# Reading a Nanobody Interface Against a DUF2442 Domain-Containing Protein

The target is a DUF2442 domain-containing protein, possibly shown here as one domain of a longer chain.

Target sequence: MILNITNVEYLGDYSLLCLFNNGKKKRVDLTPLLSYPAFEELKDKSKFIQFGLDGTIFWANGADVSPEYLFDHGVDEA

Starting nanobody, the first baseline: QVQLQESGGGLVQAGGSLRLSCTASGRRASAWNIGWFRQAPGKEREFVATVNSLGTTTDYADSVKGRFTISRDNAKNTVYLQMNSLKPEDTAVYYCAAALGFITSDEELYSYWGQGTQVTVSS

The predicted pose of the binder on its target:
């Protein structure tokens, strides 16, 4: 199965609740990504919350995060 | 990364109707929220209506509620603004714009803008 994000909810700070197409939910803290140049402007939380979803999470500047990263770095949620 | 093209503008008599279209192209074109804004001569650009990427949530400026309806057809990557009961004060250049996140009336949060289409309502 190709892993996809089917729903995303903002949890505050730089954390997102991701629902995957395999039925799993994971809380993911994206703070570690903010040190990368493509994600630096997302330190501004008003920009961070302006994400879109198209198979995975993406932002207006073209930055995105693979579903595999979100799955591997997330904490299981019931 | 999203290109927007408005169409459907023109001249219409007061009380008439007009439907504007905003066609999006580019990568992930259907994943963006779309808003309509308008600017009359000598006035600041103002919010008109917005719809989320799924077409399930909408918002309207008070001045157009009950007269204008926003909708989208993601199979065509197109957002429509149906304008009924038009008034001379609706005369403006209408712009569509794209944003991510929650729908918003704040034009500063829109990342990409179309070129605009003229709507003229004669009395």
């Amino acid at each position: 199965m190709i892993l996809n994000i089917t729903n995303v909810e903002y949890l505050g700070d730089y954390s997102l609740l991701c629902l995957f197409n395999n039925g799993k939910k994971k809380r993911v803290d994206l703070t570690p990504l903010l040190s990368y140049p493509a994600f630096e402007e997302l330190k501004d939380k008003s920009k961070f919350i302006q994400f879109g979803l198209d198979g995975t999470i993406f932002w207006a500047n073209g930055a995105d995060v693979s579903p595999e990263y979100l799955f591997d770095h997330g904490v299981d949620e019931a | 990364q999203v290109q927007l093209q408005e169409s459907g503008g023109g001249l219409v008599q007061a009380g008439g109707s007009l439907r504007l279209s905003c066609t999006a192209s580019g990568r992930r074109a259907s994943a963006w929220n779309i808003g309509w804004f308008r600017q009359a001569p000598g006035k600041e650009r103002e919010f008109v209506a917005t719809v989320n990427s799924l077409g399930t949530t909408t918002d309207y400026a008070d001045s157009v509620k009950g007269r204008f309806t926003i909708s989208r057809d993601n199979a065509k990557n197109t957002v429509y603004l149906q304008m009924n009961s038009l008034k001379p004060e609706d005369t403006a250049v209408y712009y569509c714009a794209a944003a991510l996140g929650f729908i918003t009336s704040d034009e500063e949060l829109y990342s990409y803008w179309g070129q605009g289409t003229q709507v003229t309502v004669s009395s």

None of these proteins was made or tested in a laboratory; the structures and the effects on binding are all computed predictions.

## 1. Mutant R28W, L100Y, G101V

This mutant changed one CDR1 residue and two neighbors in CDR3. In the baseline, the binder's Arg28 lay against the target's Asp54 and Phe58 and formed salt bridges with Asp54 and Asp64. Leu100 covered a largely hydrophobic patch made of the target's Phe51, Gly52, Phe58, Trp59 and Ala60. Gly101 shared a backbone-to-backbone hydrogen bond with Phe51.

The mutant was predicted to bind far worse, and the baseline stayed as it was. The model gave no reliable placement for the three new side chains, so their contacts cannot be read. Tryptophan has no positive charge to offer the two aspartates, which probably contributed, but the three edits cannot be separated.

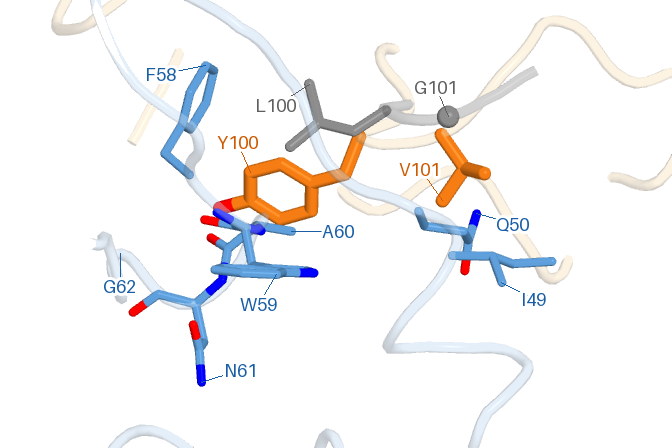
L100Y and G101V laid onto the earlier design's pose, near the target's Gln50, Phe58, Trp59 and Ala60, with the old side chains gray, the new ones orange and the target's residues blue. Only one of the repeated predictions is pictured each time, with dashes for its possible hydrogen bonds; the text follows the consensus of the predictions, so the two can differ.

## 2. Mutant R28I

Here Arg28 was edited alone. Its baseline role was unchanged: contact with the target's Asp54 and Phe58, and salt bridges to Asp54 and Asp64. Isoleucine is also sizeable, but it is hydrophobic and uncharged.

The modelled interface deteriorated severely, and the edit was dropped. Isoleucine's position could not be predicted with confidence. Because nothing else changed, the loss can be assigned to this position, and the likeliest reason is that a neutral side chain cannot pair with the aspartates.

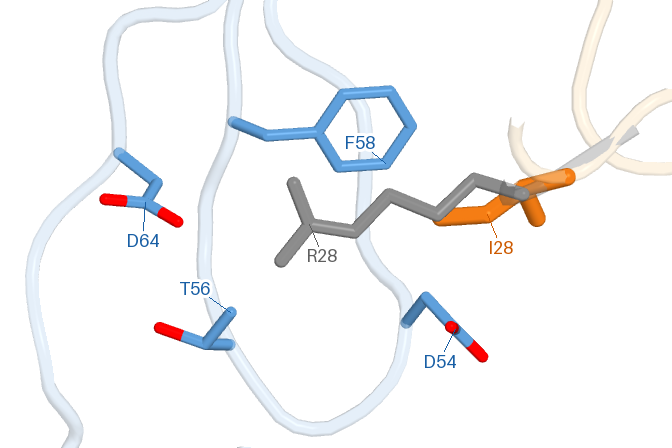
R28I beside the target's Asp54, Thr56, Phe58 and Asp64.

## 3. Mutant R28N, W32I, L100S

Three contact residues changed together. Arg28 supplied the salt bridges to the target's Asp54 and Asp64, Trp32 in CDR1 packed against Phe58 and Ala60, and Leu100 covered the patch from Phe51 to Ala60. Their replacements were a small polar residue, an aliphatic one and a very small polar one.

In silico, the mutant underperformed the baseline by a wide margin and was not kept. No trustworthy arrangement emerged for any of the new residues. The edits removed charge, an aromatic ring and hydrophobic bulk all at once, a plausible cause of the fall, though the share due to each is unknown.

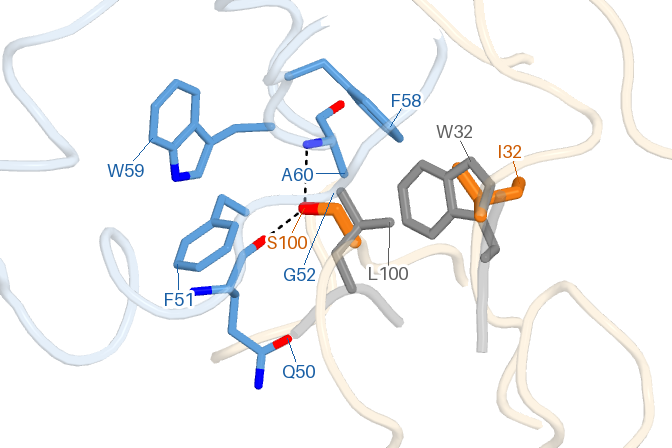
W32I and L100S near the target's Gln50, Phe51, Phe58, Trp59 and Ala60.

## 4. Mutant L100I

This single edit exchanged Leu100 for its isomer. The baseline leucine packed on the target's Phe51, Gly52, Phe58, Trp59 and Ala60. Isoleucine has the same number of atoms and is similarly hydrophobic, but it branches closer to the backbone.

The edit was expected to hurt binding badly, so leucine stayed. Isoleucine could not be placed reliably. Since size and hydrophobicity were nearly preserved, the result suggests that this site is sensitive to side-chain shape.

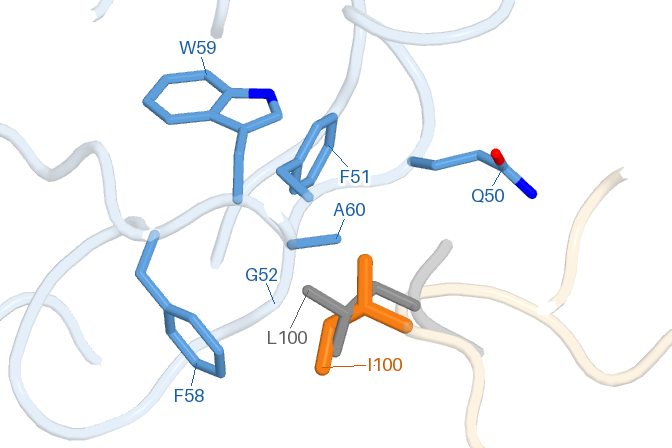
L100I against the target's Phe51, Gly52, Phe58, Trp59 and Ala60.

## 5. Mutant G101S, S111V

Both edits fell in CDR3. Gly101 formed the backbone-to-backbone hydrogen bond with the target's Phe51, while Ser111 made only slight contact with Ala60. Serine adds a small polar side chain at 101; valine makes position 111 hydrophobic.

The mutant was predicted to bind much worse than the baseline, which was retained. Neither new residue had a dependable modelled position. Serine still has a backbone that could hydrogen bond, so the contacts do not explain the loss, nor do they show which edit mattered more.

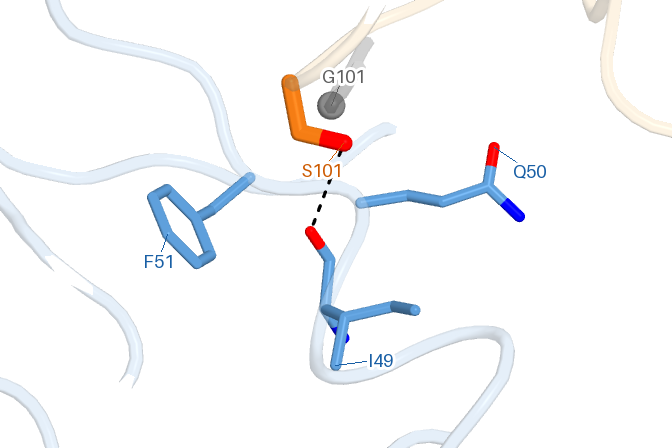
G101S beside the target's Ile49, Gln50 and Phe51.

## 6. Mutant A31K, Y112F

One edit fell in CDR1 and one in CDR3. Ala31 packed on the target's Phe58. Tyr112 used its side chain to hydrogen bond to the backbone of Ala60, and phenylalanine, which lacks the hydroxyl group, cannot repeat that bond.

The modelled interface improved plainly, and both edits were carried forward into a new baseline. Lys31 reached Asp54 as well as Phe58, while Phe112 kept only a light touch on Ala60. A positive charge near Asp54 may have outweighed the lost hydrogen bond, although the two edits were not tested apart.

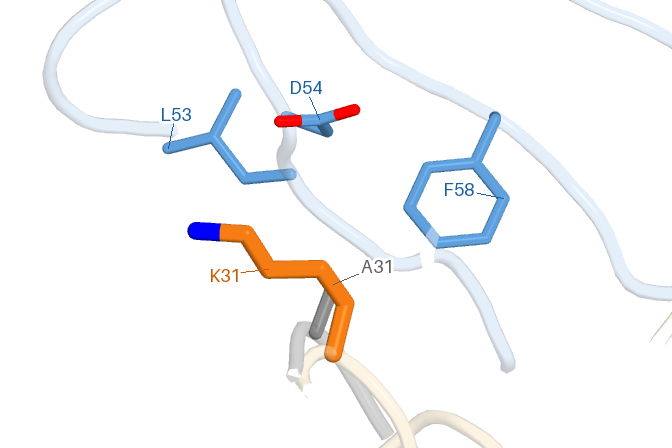
A31K near the target's Leu53, Asp54 and Phe58.

## 7. Mutant R28L, L100D, G101K

With Lys31 and Phe112 now in the baseline, this mutant altered three other positions. Arg28 still held its salt bridges to the target's Asp54 and Asp64. Leu100 packed on Phe51, Phe58, Trp59 and Ala60, and its backbone hydrogen bonded to Gln50. Gly101 lightly touched Ile49, Gln50 and Phe51.

The outcome was far worse in silico, and the baseline was unchanged. None of the replacements could be located with confidence. Placing a charged aspartate where leucine had met a hydrophobic patch probably carried a cost, but the other two edits may have contributed.

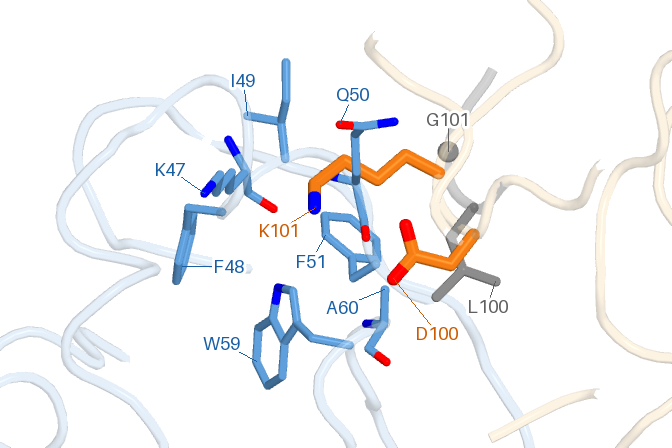
L100D and G101K laid onto the earlier design's pose, near the target's Ile49, Gln50, Phe51, Trp59 and Ala60.

## 8. Mutant R28Q, L100Q

Glutamine replaced two central contact residues. Arg28 paired with the target's Asp54 and Asp64, and Leu100 combined hydrophobic packing with a backbone hydrogen bond to Gln50. Glutamine is polar but neutral, so it matches neither original side chain.

A large predicted loss of binding followed, and neither edit was kept. The modelling did not settle on a position for either glutamine. The loss is consistent with position 28 needing charge and position 100 needing a hydrophobic group, but this pair cannot apportion it.

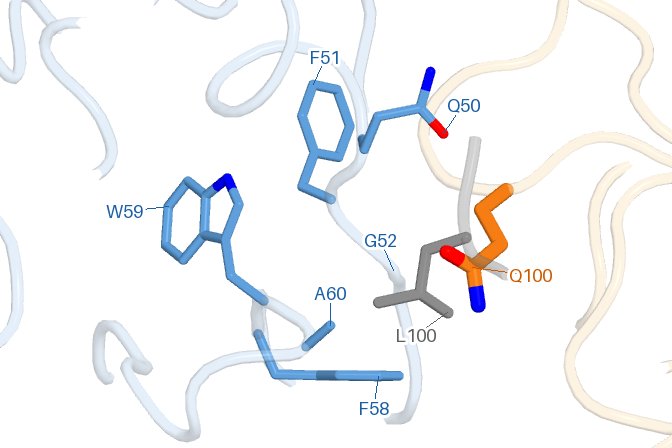
L100Q near the target's Gln50, Phe51, Phe58, Trp59 and Ala60.

## 9. Mutant W32Y, L54R, L109K

The edits spanned all three CDRs. Trp32 packed on the target's Phe58 and Ala60, Leu54 in CDR2 had no lasting target contact, and Leu109 in CDR3 only brushed Gln50. Tyrosine preserved an aromatic ring at 32, while the other two edits introduced positive charge.

This mutant outperformed the baseline in silico, a plain gain, and all three edits were carried forward. Tyr32 kept both contacts and Arg54 still made none. Lys109 packed on Gln50 and hydrogen bonded to it through its backbone, while the unedited Phe112 now packed on Ala60. The fuller CDR3 contact offers a likely reason, though no single edit can claim the gain.

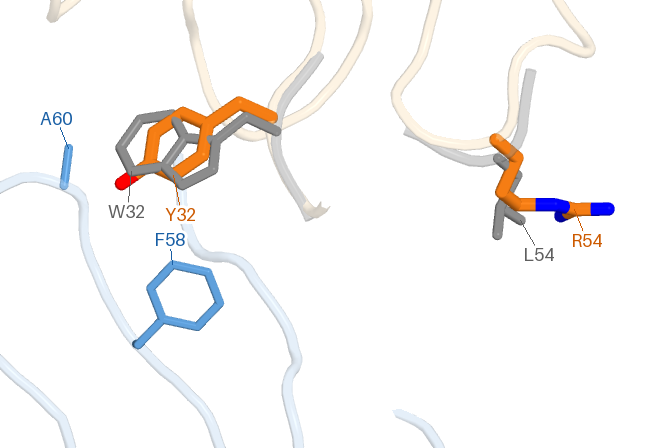
W32Y and L54R, with the target's Phe58 and Ala60.

## 10. Mutant K31R, F112L

Both positions had been edited before. Lys31 packed on the target's Asp54 and Phe58 and formed a salt bridge with Asp54; Phe112 packed on Ala60. Arginine kept the positive charge, whereas leucine kept hydrophobicity but gave up the aromatic ring.

The mutant was expected to bind far less well, so the baseline kept Lys31 and Phe112. Neither new side chain had a reliable placement. Loss of charge cannot be the explanation at position 31, and the missing ring at 112 is only one possibility.

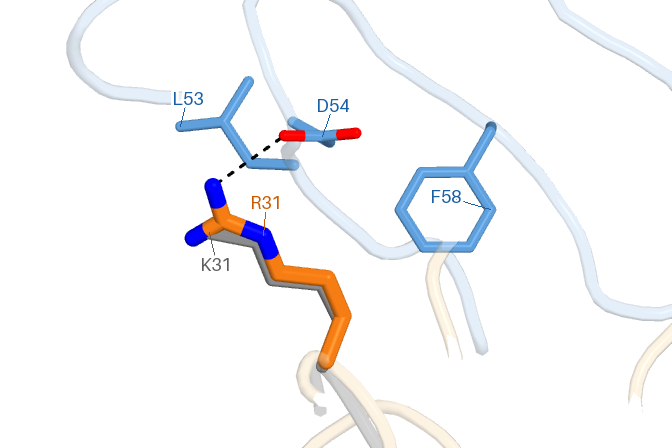
K31R beside the target's Leu53, Asp54 and Phe58.

## 11. Mutant R28K, Y32A

Two CDR1 contacts were edited. Arg28 held salt bridges with the target's Asp54 and Asp64, and Tyr32 packed on Phe58 and Ala60. Lysine retained the positive charge at 28, while alanine removed almost all the bulk at 32.

The modelled interface deteriorated greatly, and the baseline stood. No confident position was found for Lys28 or Ala32. Losing the aromatic ring is a reasonable suspect, but whether lysine alone could serve at position 28 remains open.

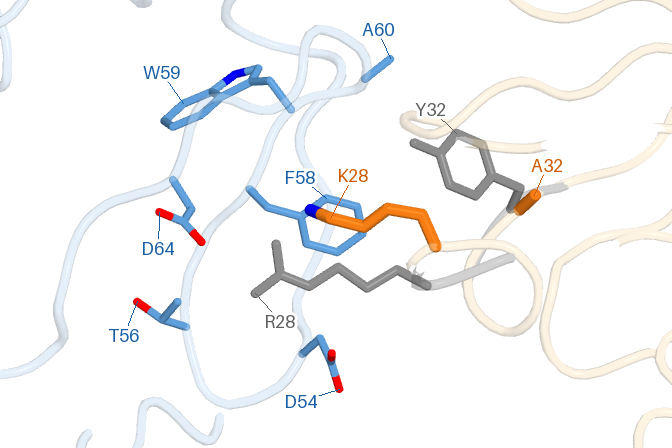
R28K and Y32A laid onto the earlier design's pose, near the target's Asp54, Phe58, Ala60 and Asp64.

## 12. Mutant F102R

This single CDR3 edit replaced a large hydrophobic residue with a large, positively charged one. Phe102 had no steady contact with the target, despite its closeness in sequence to Leu100 and Gly101.

The mutant was predicted to bind better, by a plain margin, and Arg102 joined the baseline. It too made no steady target contact. The listed contacts therefore do not explain the gain; an indirect effect is possible, such as a charged side chain suiting an exposed position better.

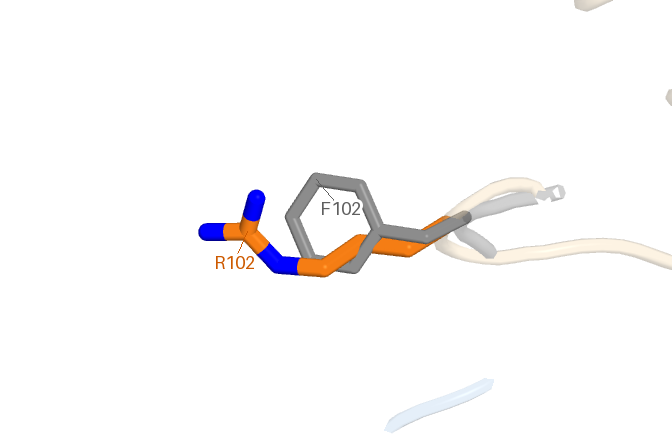
F102R, with no target residue close enough to be drawn.

## 13. Mutant L100Y, K109T

Two CDR3 residues that met the target's Gln50 changed together. Leu100 hydrogen bonded to it through its backbone and packed on Phe51, Gly52, Phe58, Trp59 and Ala60. Lys109 also made a backbone hydrogen bond to Gln50 and packed on it.

Predicted binding fell sharply, and both original residues stayed. The new tyrosine and threonine lacked trustworthy positions. Tyrosine is bulkier than leucine and may not suit the same patch, although the threonine edit could also have played a part.

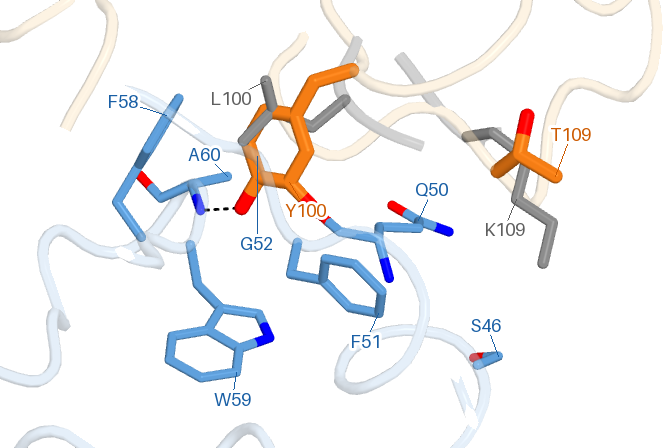
L100Y and K109T near the target's Gln50, Phe51, Phe58, Trp59 and Ala60.

## 14. Mutant Y32N, F112I

Both edits removed an aromatic ring. In the current baseline, Tyr32 packed on the target's Phe58, and Phe112 packed on Ala60. Asparagine is smaller and polar; isoleucine is hydrophobic but not aromatic.

The mutant did far worse in silico and was set aside. Neither Asn32 nor Ile112 kept a steady target contact, and the unedited Leu100 lost its backbone hydrogen bond to Gln50. The aromatic side chains probably supported these contacts, but the edits' separate effects are unknown.

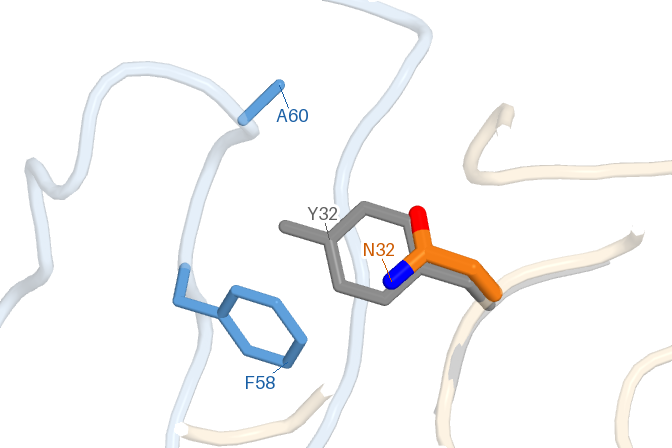
Y32N beside the target's Phe58 and Ala60.

## 15. Mutant L100E

Leu100 was again edited alone. It packed on the target's Phe51, Gly52, Phe58, Trp59 and Ala60, and its backbone hydrogen bonded to Gln50. Glutamate brought a negative charge to that mainly hydrophobic patch.

The edit was expected to be strongly harmful, and leucine remained in the baseline. Glutamate's placement was too uncertain to interpret. With no other change involved, a poor match between the charged group and the hydrophobic surface is a likely reason.

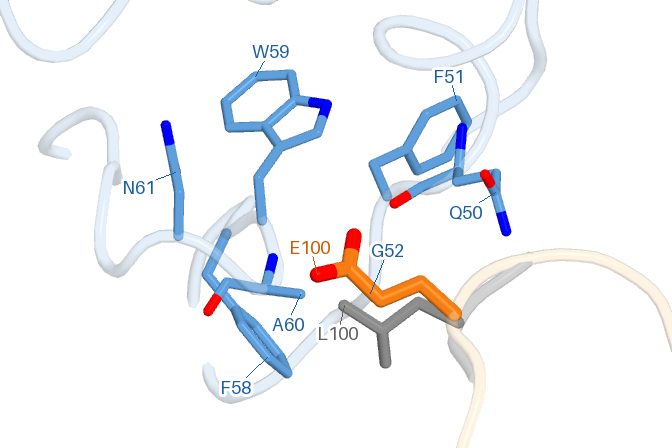
L100E laid onto the earlier design's pose, near the target's Gln50, Phe51, Phe58, Trp59 and Ala60.

## 16. Mutant R28H, L100G, F112S

This mutant changed three contact residues. Arg28 paired with the target's Asp54 and Asp64, Leu100 covered the hydrophobic patch and bonded to Gln50 through its backbone, and Phe112 packed on Ala60. Histidine, glycine and serine are all smaller than the residues they replaced.

The interface was predicted to be much weaker, so none of the edits was adopted. The model could not position the new residues reliably. Loss of hydrophobic bulk at 100 and 112 probably mattered, but its effect is mixed with that of the histidine edit.

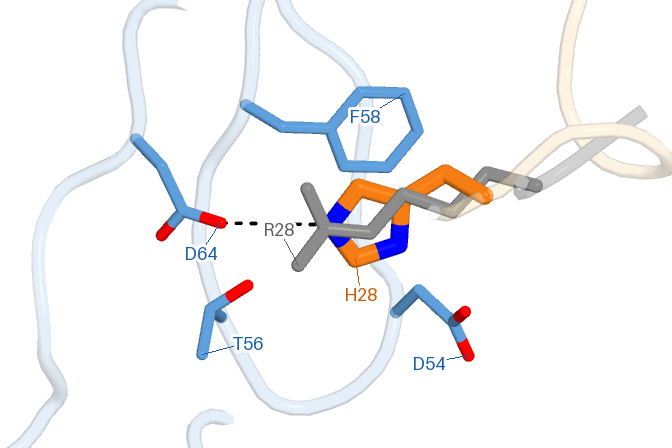
R28H beside the target's Asp54, Thr56, Phe58 and Asp64.

## 17. Mutant A99P, G101S, S111L

Three residues at the edge of the CDR3 contact were edited. Ala99 grazed the target's Gln50, Gly101 lightly met Ile49, Gln50 and Phe51, and Ser111 slightly touched Ala60. Proline is rigid, serine is larger than glycine, and leucine is bulky and hydrophobic.

In silico, the mutant was far inferior to the baseline, which did not change. All three replacements lacked a dependable position. Proline may have restricted the loop's backbone, but the combination leaves the main cause unresolved.

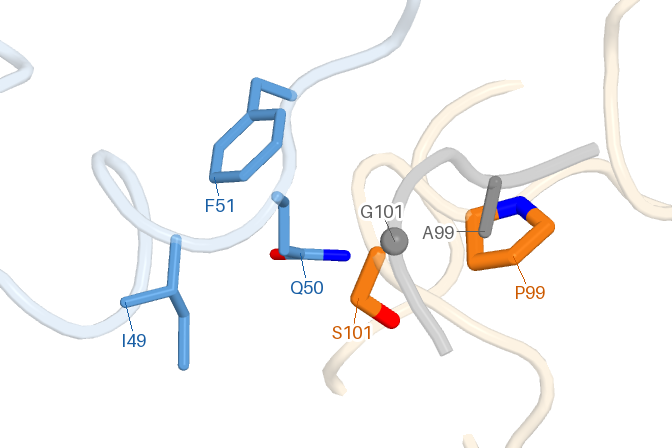
A99P and G101S laid onto the earlier design's pose, near the target's Ile49, Gln50 and Phe51.

## 18. Mutant K109A

Lys109 was edited alone. It packed on the target's Gln50 and also hydrogen bonded to it through its backbone. Alanine removed the long, charged side chain but left a backbone able to make the same kind of bond.

Predicted binding was essentially unchanged, and the baseline kept Lys109. Ala109 retained the backbone hydrogen bond but lost the packing, and Leu100 lost its own backbone bond to Gln50. The lysine side chain therefore seems to add little by itself.

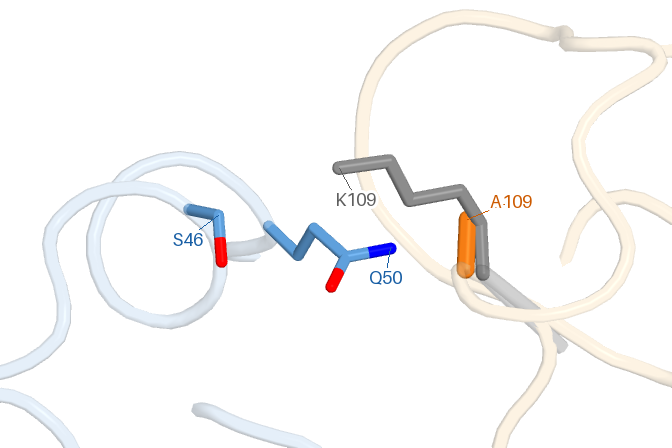
K109A near the target's Ser46 and Gln50.

## The final design

The best design carried A31K, W32Y, L54R, F102R, L109K and Y112F, and was predicted to bind far better than the starting nanobody.

Final nanobody: QVQLQESGGGLVQAGGSLRLSCTASGRRASKYNIGWFRQAPGKEREFVATVNSRGTTTDYADSVKGRFTISRDNAKNTVYLQMNSLKPEDTAVYYCAAALGRITSDEEKYSFWGQGTQVTVSS

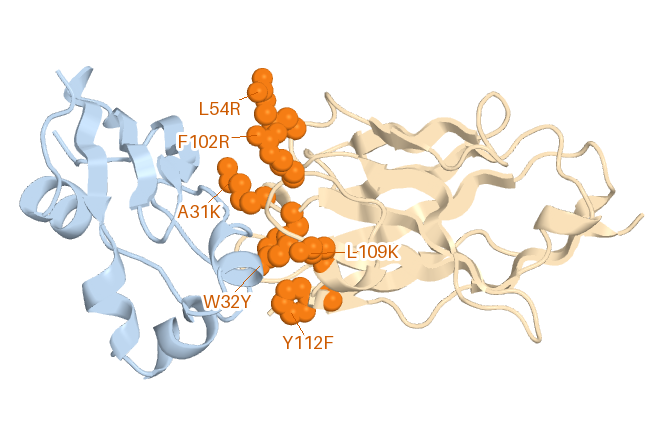
The whole final complex, with the target pale blue, the binder pale orange and the side chains that differ from the start shown as orange spheres.

## What this target wants from a binder

The predictions favor positive charge facing the target's Asp54 and Asp64. Arg28 meets both, Arg27 also pairs with Asp64, and Lys31 pairs with Asp54. Replacing Arg28 with isoleucine alone was enough for a large predicted loss. Lysine at 28 and arginine at 31 appeared only in failed combinations, so neither has been ruled out.

Leucine is the favored residue at position 100, where it covers Phe51, Gly52, Phe58, Trp59 and Ala60. Isoleucine and glutamate each failed there alone, which argues for matching both shape and hydrophobicity. An aromatic residue is favored at 32, against Phe58, and phenylalanine at 112, against Ala60, though the evidence at both positions comes from combined edits.

Position 109 is more tolerant: lysine and alanine scored alike, and both kept the backbone bond to Gln50. Gly101 is best left alone for now, since every mutant that changed it did far worse, always alongside other edits. Finally, F102R is a reminder that a residue without steady target contact can still improve the prediction, even when the contacts do not show why.